# Nanobody changes against a DUF2007 domain-containing protein

A loop tryptophan is the most distinctive residue of this site on a DUF2007 domain-containing protein from Gammaproteobacteria. The site combines that loop's hydrophobic and acidic side chains with a neighbouring helical surface.

Target sequence: MKLVYTHESKILVDSVRLLLEENGISTTLRNEFSSSAVGELSPIDTWPEVWVDEHSYLRATKVIDAMNSQIEERAWRCSGCGEENEATFEICWNCLKERVE

Starting nanobody: QVQLVESGGGSVQAGGSLRLSCAASGVTILLYNMGWFRQAPGKQREFVAAIEPFLGTTYYADSVKGRFTITRDNAKNTMYLQMDSLKPEDTAVYYCNAQRRDSDGERYHYWGQGTQVTVSS

Computed backbone of the complex, before any changes:
Amino acid sequence: MKLVYTHESKILVDSVRLLLEENGISTTLRNEFSSSAVGELSPIDTWPEVWVDEHSYLRATKVIDAMNSQIEERAWRCSGCGEENEATFEICWNCLKERVE
Amino acid sequence: QVQLVESGGGSVQAGGSLRLSCAASGVTILLYNMGWFRQAPGKQREFVAAIEPFLGTTYYADSVKGRFTITRDNAKNTMYLQMDSLKPEDTAVYYCNAQRRDSDGERYHYWGQGTQVTVSS
């Protein structure tokens, strides 16, 4: 088992786990909850972690890289009405015309 | 088989509140741009609100900002639209929408069947 992804945001960690499973890559989730703060010696970094078998590691990292690239995509301008749309819209939010490019 | 099923529509007096639900199957809503659109009789379907995949950034049409709140419950695979301070102008059929481009560049786009919201003065 190798660690493939961790983040303080449970939403992102859950997203990665679901995305990998959708691509046929089995995952193990570790540190599923925040550490308790009261009474412990010092905060332990307990970010949720996604682990995969070693034979799946490279394929898993490529899937995660593709996800990160999608998050960073630029806004686009509708060819029908000129409205600017965020990258995650596949139809124009103003006129509903499908994205061309 | 993808299905988006809206519920929670109904009649309410102006100033009232409603909560719409969109229960999804065949898609994982965390991976989709999930949204609400509406269509009043004789008008074009118009954007209301959206929540982006992953981090969940939200967007609202100007006409509903401050009154409507989009949320999602990933465990139930259900999206919600909380509608407060409702106006007669909000009367429409409300549609759940799901949009995605996967890592191979394939596009997916789905509509629900709609739920009627009627706001009387």

All structures and outcomes here were computed, and none was tested by experiment. Numbering is sequential along each chain rather than by an antibody scheme. Each trial altered the best design so far, called the parent sequence, and only improvements were carried forward.

## 1. Phe54Ser

Phe54Ser, in CDR2, fell far behind the parent sequence in predicted binding. The phenylalanine had rested against the target's helical Ser15, Met67 and Ile71, and the variant could not be placed reliably. Serine was probably too small and polar to cover that largely hydrophobic patch.

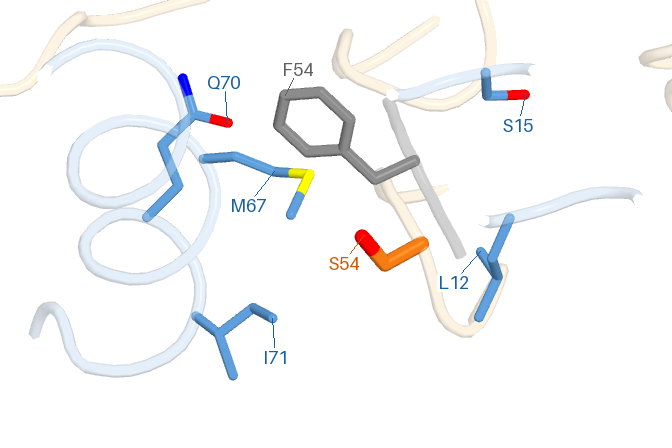
Phe54Ser near target Ser15, Met67 and Ile71, with the old side chain gray, the new one orange and target residues blue. The close-ups each come from a single predicted structure, whose polar contacts are dashed; only those that persist from model to model count as bonds in the text.

## 2. Gln99Asn

Gln99Asn, in CDR3, was predicted to enhance affinity and was kept. Glutamine had hydrogen-bonded to the backbone of target Glu90 and Ile91. Asparagine retained only the Glu90 bond but also packed against that residue, while binder Leu31 and Trp111 reached target Leu18 and Leu96. The shorter amide may have allowed closer seating.

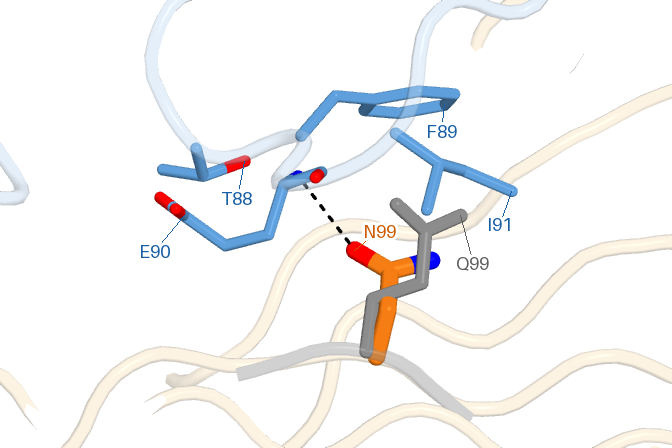
Gln99Asn beside target Glu90 and Ile91.

## 3. Ser103Asn

Ser103Asn, in CDR3, was predicted to weaken binding sharply. Serine had only grazed target Asn23, Val63 and Ala66, yet the variant had no dependable pose. Such light contacts did not explain so large a loss.

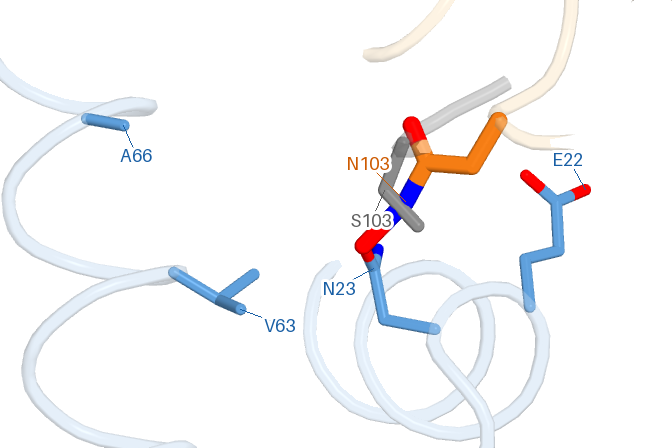
Ser103Asn near target Asn23, Val63 and Ala66.

## 4. Arg100Tyr

With Arg100Tyr in CDR3, the modelled binder held the target much less firmly. Arginine had formed a salt bridge with target Glu22, whereas tyrosine merely brushed target Glu90. Losing the charge pair was the likely cost.

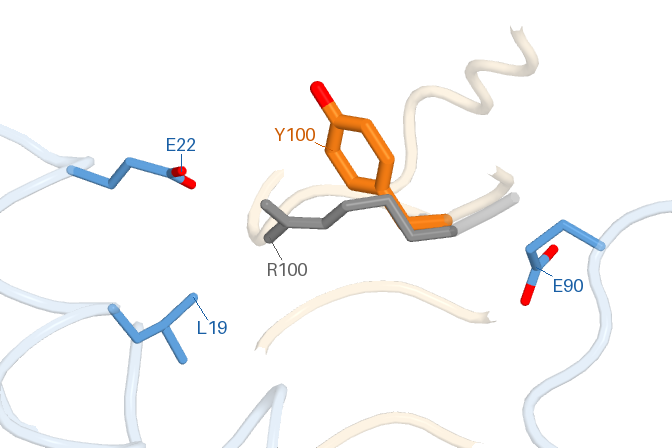
Arg100Tyr with target Leu19, Glu22 and Glu90.

## 5. Asn99Phe

For Asn99Phe, predicted binding strongly favored the parent sequence. No convincing complex emerged. The ring could not replace asparagine's hydrogen bond to the target's Glu90 backbone, and it may also have crowded that loop.

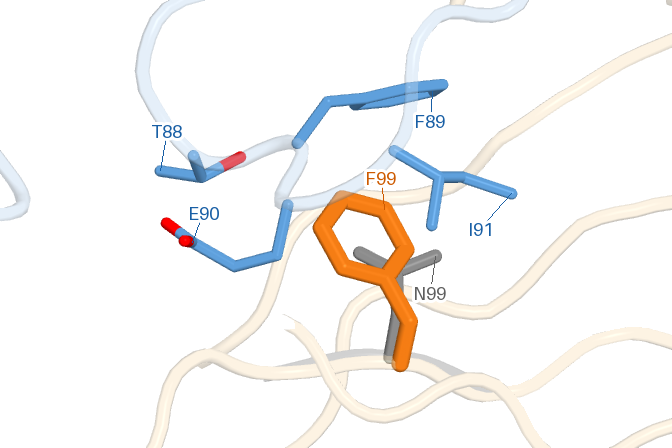
Asn99Phe overlaid on the parent's pose, beside target Phe89, Glu90 and Ile91.

## 6. Asn33Gly

Asn33Gly, in CDR1, raised computed affinity and entered the parent sequence. Asparagine had hydrogen-bonded to target Thr88 and packed against Phe89, which glycine hardly touched. However, binder Leu31, Ala50 and Asn99 gained contacts with target Ser15, Trp93 and Phe89, respectively. Removing the side chain apparently let other residues settle closer.

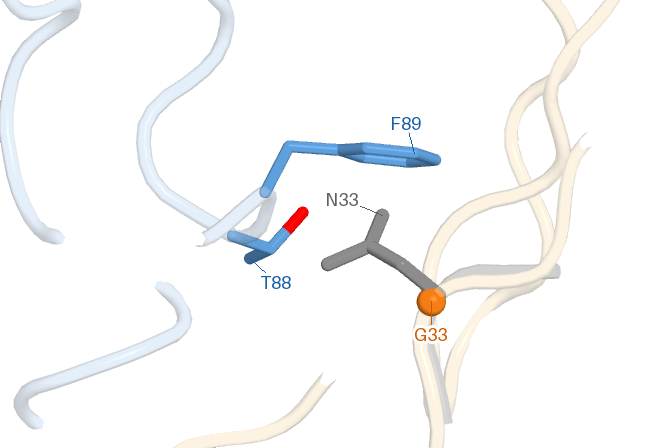
Asn33Gly beside target Thr88 and Phe89.

## 7. Glu52Leu

Glu52Leu, in CDR2, was predicted to strengthen binding and was carried forward. Glutamate had hydrogen-bonded to target Thr88 but sat near the similarly charged Glu86. Leucine packed against Glu86 and Phe89, and the binder's framework Phe37 also reached Phe89. Less repulsion and more nonpolar contact plausibly outweighed the loss of both that hydrogen bond and a salt bridge from binder Arg101 to target Glu90.

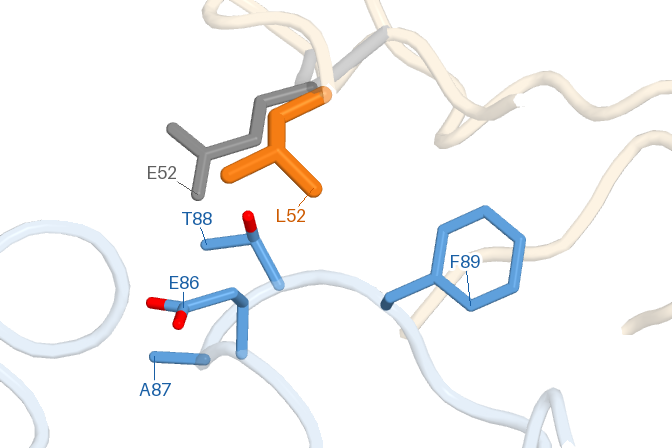
Glu52Leu among target Glu86, Thr88 and Phe89.

## 8. Phe54Ile

With Phe54Ile, the binder's predicted grip loosened greatly. Isoleucine still touched target Ser15 and Met67 but no longer reached Ile71. Taken with the serine result, this suggested that the patch needed the ring's size and shape as well as its hydrophobicity.

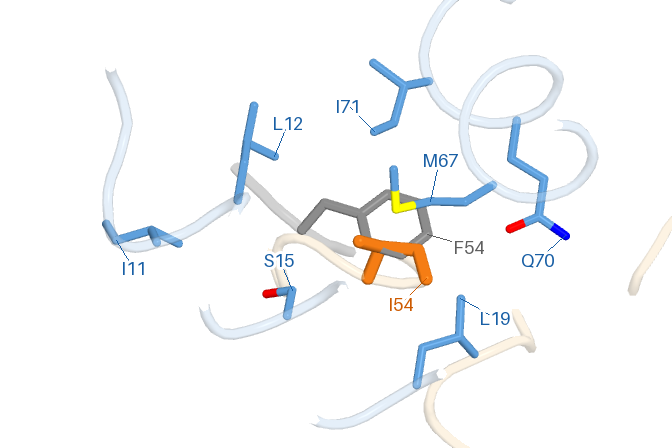
Phe54Ile with target Ser15, Met67 and Ile71.

## 9. Arg101Leu

Arg101Leu, in CDR3, roughly tied with the parent sequence in predicted binding and was not kept. Leucine preserved packing against target Gln70 and Glu90 but lost a backbone hydrogen bond to Gln70 and a salt bridge to Glu73. It also removed a positive charge near target Arg99, which may have offset those losses.

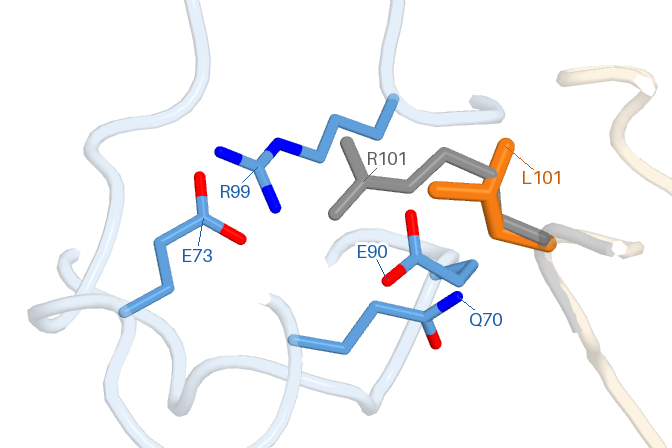
Arg101Leu among target Gln70, Glu73, Glu90 and Arg99.

## 10. Arg100Ile

Arg100Ile greatly reduced predicted affinity, leaving no trustworthy pose. Like tyrosine, isoleucine could not form the salt bridge with target Glu22. Both results pointed to a need for positive charge here.

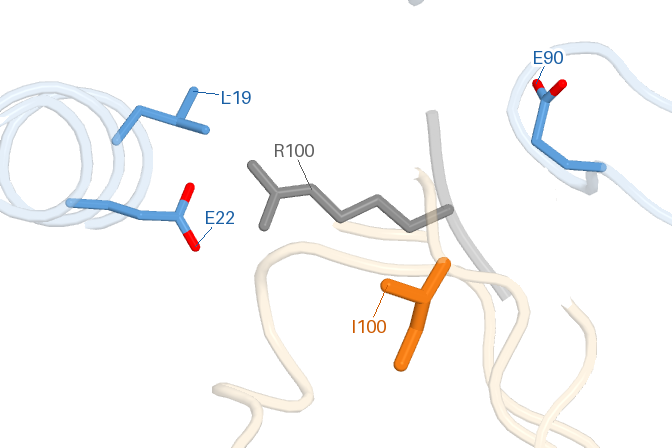
Arg100Ile overlaid on the parent's pose, with target Leu19, Glu22 and Glu90.

## 11. Leu30Val and Tyr59Thr

Leu30Val in CDR1 and Tyr59Thr in CDR2 were together predicted to weaken binding. Valine kept contact with target Ser15 but lost Asp14, while threonine kept Trp93 but lost Glu86. Binder Leu31 also left target Leu18. The smaller side chains probably covered too little surface, though their effects could not be separated.

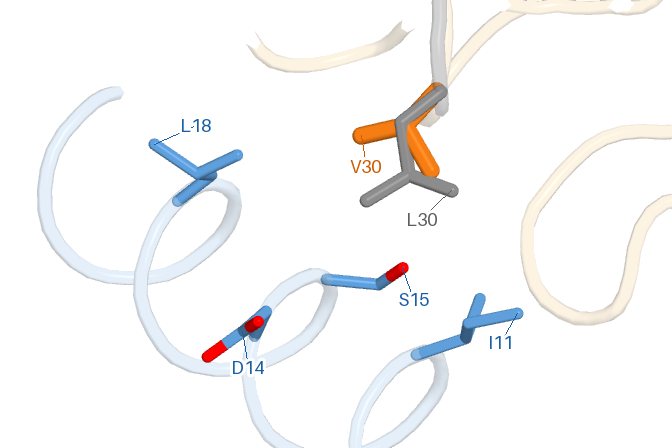
Leu30Val near target Asp14, Ser15 and Leu18.

## 12. Asp102Ser

With Asp102Ser in CDR3, the modelled binder held the target about as firmly as before. Aspartate had scarcely contacted target Gln70, and serine gained a backbone hydrogen bond to it. This brought no clear benefit, so aspartate stayed.

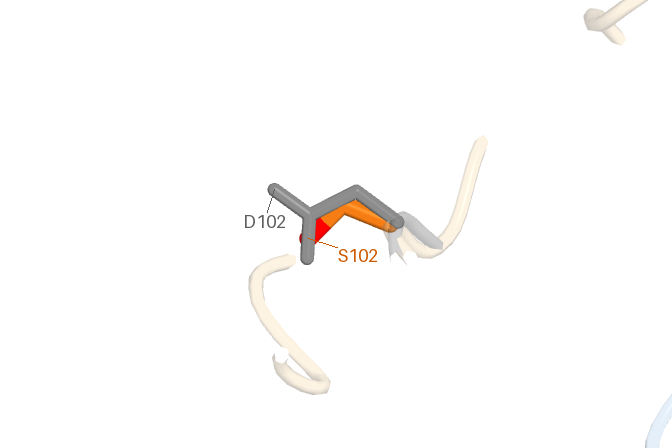
Asp102Ser, with no target residue close enough to be drawn.

## 13. Arg101Asn

Arg101Asn left the parent sequence with a large advantage in predicted binding. The variant's placement was unreliable. Because leucine had been tolerated, lost charge alone was an unlikely cause. Short, polar asparagine probably could not reproduce the packing against target Gln70 and Glu90.

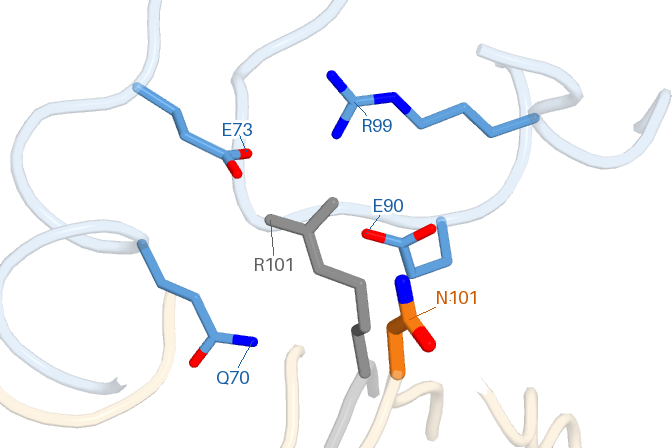
Arg101Asn with target Gln70, Glu73, Glu90 and Arg99.

## 14. Leu31Phe

Leu31Phe, in CDR1, lowered computed affinity substantially. Leucine had lain against target Ser15, Leu18 and Leu19. Phenylalanine traded Ser15 for Glu22, and binder Leu30 lost target Asp14. The larger ring may have displaced CDR1 along the helix.

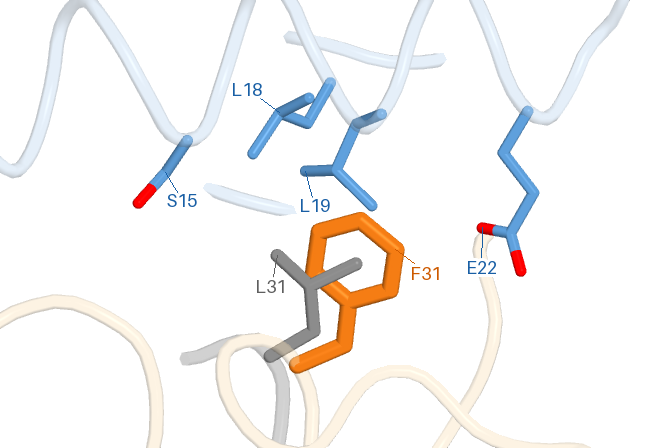
Leu31Phe against target Ser15, Leu18, Leu19 and Glu22.

## 15. Pro53Ala and His109Asn

Pro53Ala in CDR2 and His109Asn in CDR3 were together predicted to strengthen binding, and both were kept. Alanine gave up most of proline's contact with target Thr88, which binder Phe54 now reached. Asparagine retained histidine's packing against target Ile91 and added a hydrogen bond to Glu98. Binder Arg101 also regained its salt bridge with target Glu90. The new polar contacts or a relaxed CDR2 could have helped, but neither change was tried alone.

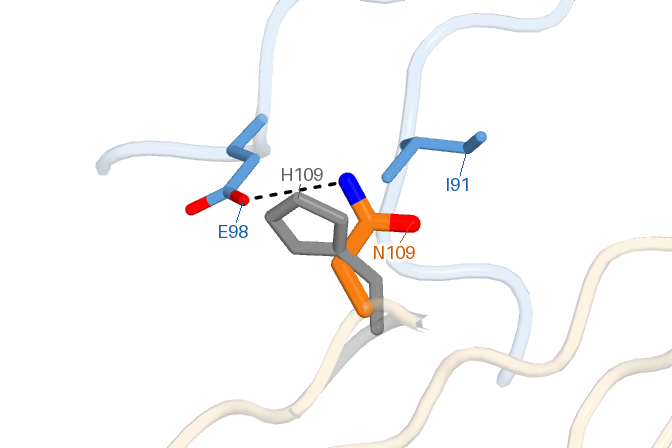
His109Asn beside target Ile91 and Glu98.

## 16. Leu30Ser and Asn99Arg

With Leu30Ser and Asn99Arg, the binder was predicted to hold far less firmly, and it had no credible pose. Leucine had covered target Asp14 and Ser15, while asparagine had fitted against Phe89, Glu90 and Ile91 and bonded to the Glu90 backbone. Lost helix packing, crowding by arginine, or both could have been responsible.

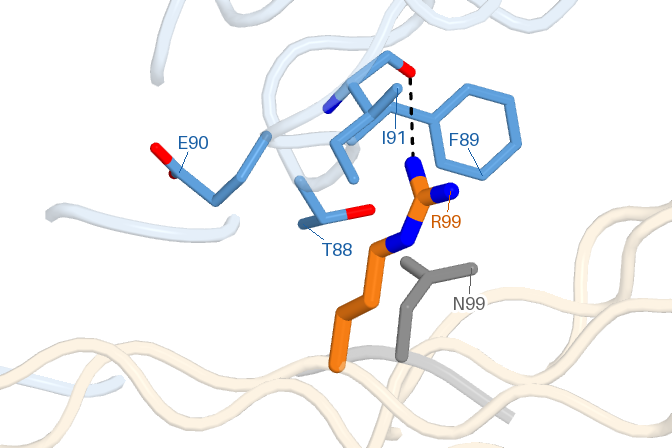
Asn99Arg beside target Phe89, Glu90 and Ile91.

## 17. Arg101Met

Arg101Met was about level with the parent sequence in predicted binding, so arginine remained. Methionine kept the backbone hydrogen bond to target Gln70 and the packing against Gln70 and Glu90. It shed the salt bridges to Glu73 and Glu90, along with the like charge near target Arg99. As with leucine, packing seemed to matter more than charge.

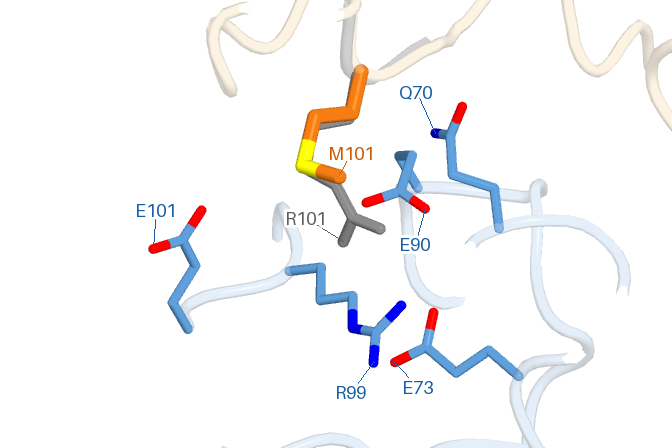
Arg101Met among target Gln70, Glu73, Glu90 and Arg99.

## 18. Gly33Trp

Gly33Trp reduced predicted affinity steeply and gave no reliable complex. Glycine had only skimmed target Thr88 and Phe89. Since removing asparagine here had helped, tryptophan most likely filled space that the target's loop needed.

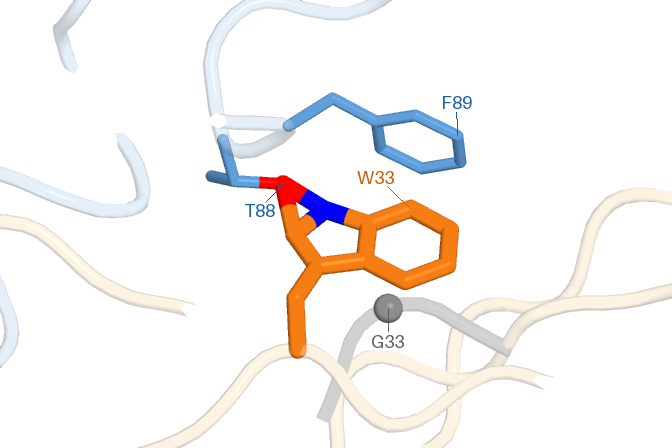
Gly33Trp beside target Thr88 and Phe89.

## The final design

The best design came from trial 15 and carried Asn33Gly, Glu52Leu, Pro53Ala, Gln99Asn and His109Asn. Its predicted binding was far better than that of the starting nanobody, and its interface was modelled with confidence.

Final nanobody: QVQLVESGGGSVQAGGSLRLSCAASGVTILLYGMGWFRQAPGKQREFVAAILAFLGTTYYADSVKGRFTITRDNAKNTMYLQMDSLKPEDTAVYYCNANRRDSDGERYNYWGQGTQVTVSS

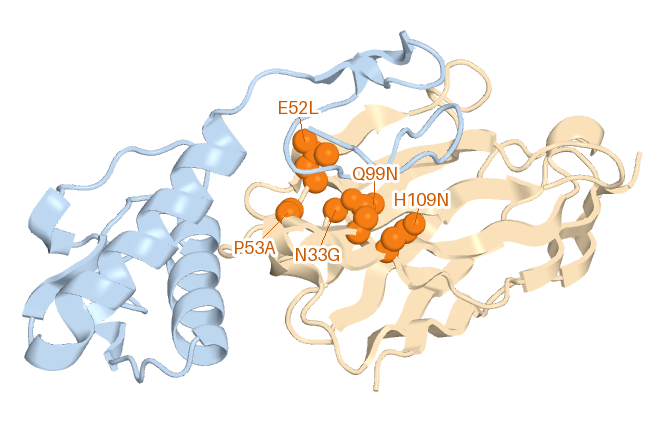
The final complex, with the target pale blue, the binder pale orange and side chains that differ from the start as orange spheres.

## What this target wants from a binder

On the target's helices, the predictions favored binder Phe54 across Ser15, Met67 and Ile71, Leu31 against Leu18 and Leu19, and Arg100 paired with Glu22. Every replacement tried at these positions was costly.

Along the target's loop, they favored glycine at binder position 33, nonpolar leucine at 52 and a short amide at 99 to bond with the Glu90 backbone. Position 101 suited a side chain with a substantial nonpolar stretch, whether arginine, leucine or methionine. Ala53 and Asn109 were supported only as a pair. Framework Phe37, Arg45, Phe47 and Trp111 covered target Phe89, Ile91, Trp93 and Leu96 between them, but were never varied.

The predictions argued against large aromatic rings at binder positions 31, 33 and 99, an acidic residue facing target Glu86, asparagine at 101 or 103, and shrinking Leu30 and Tyr59 together. Overall, they favored close fit and well-placed charge over simply adding hydrogen bonds.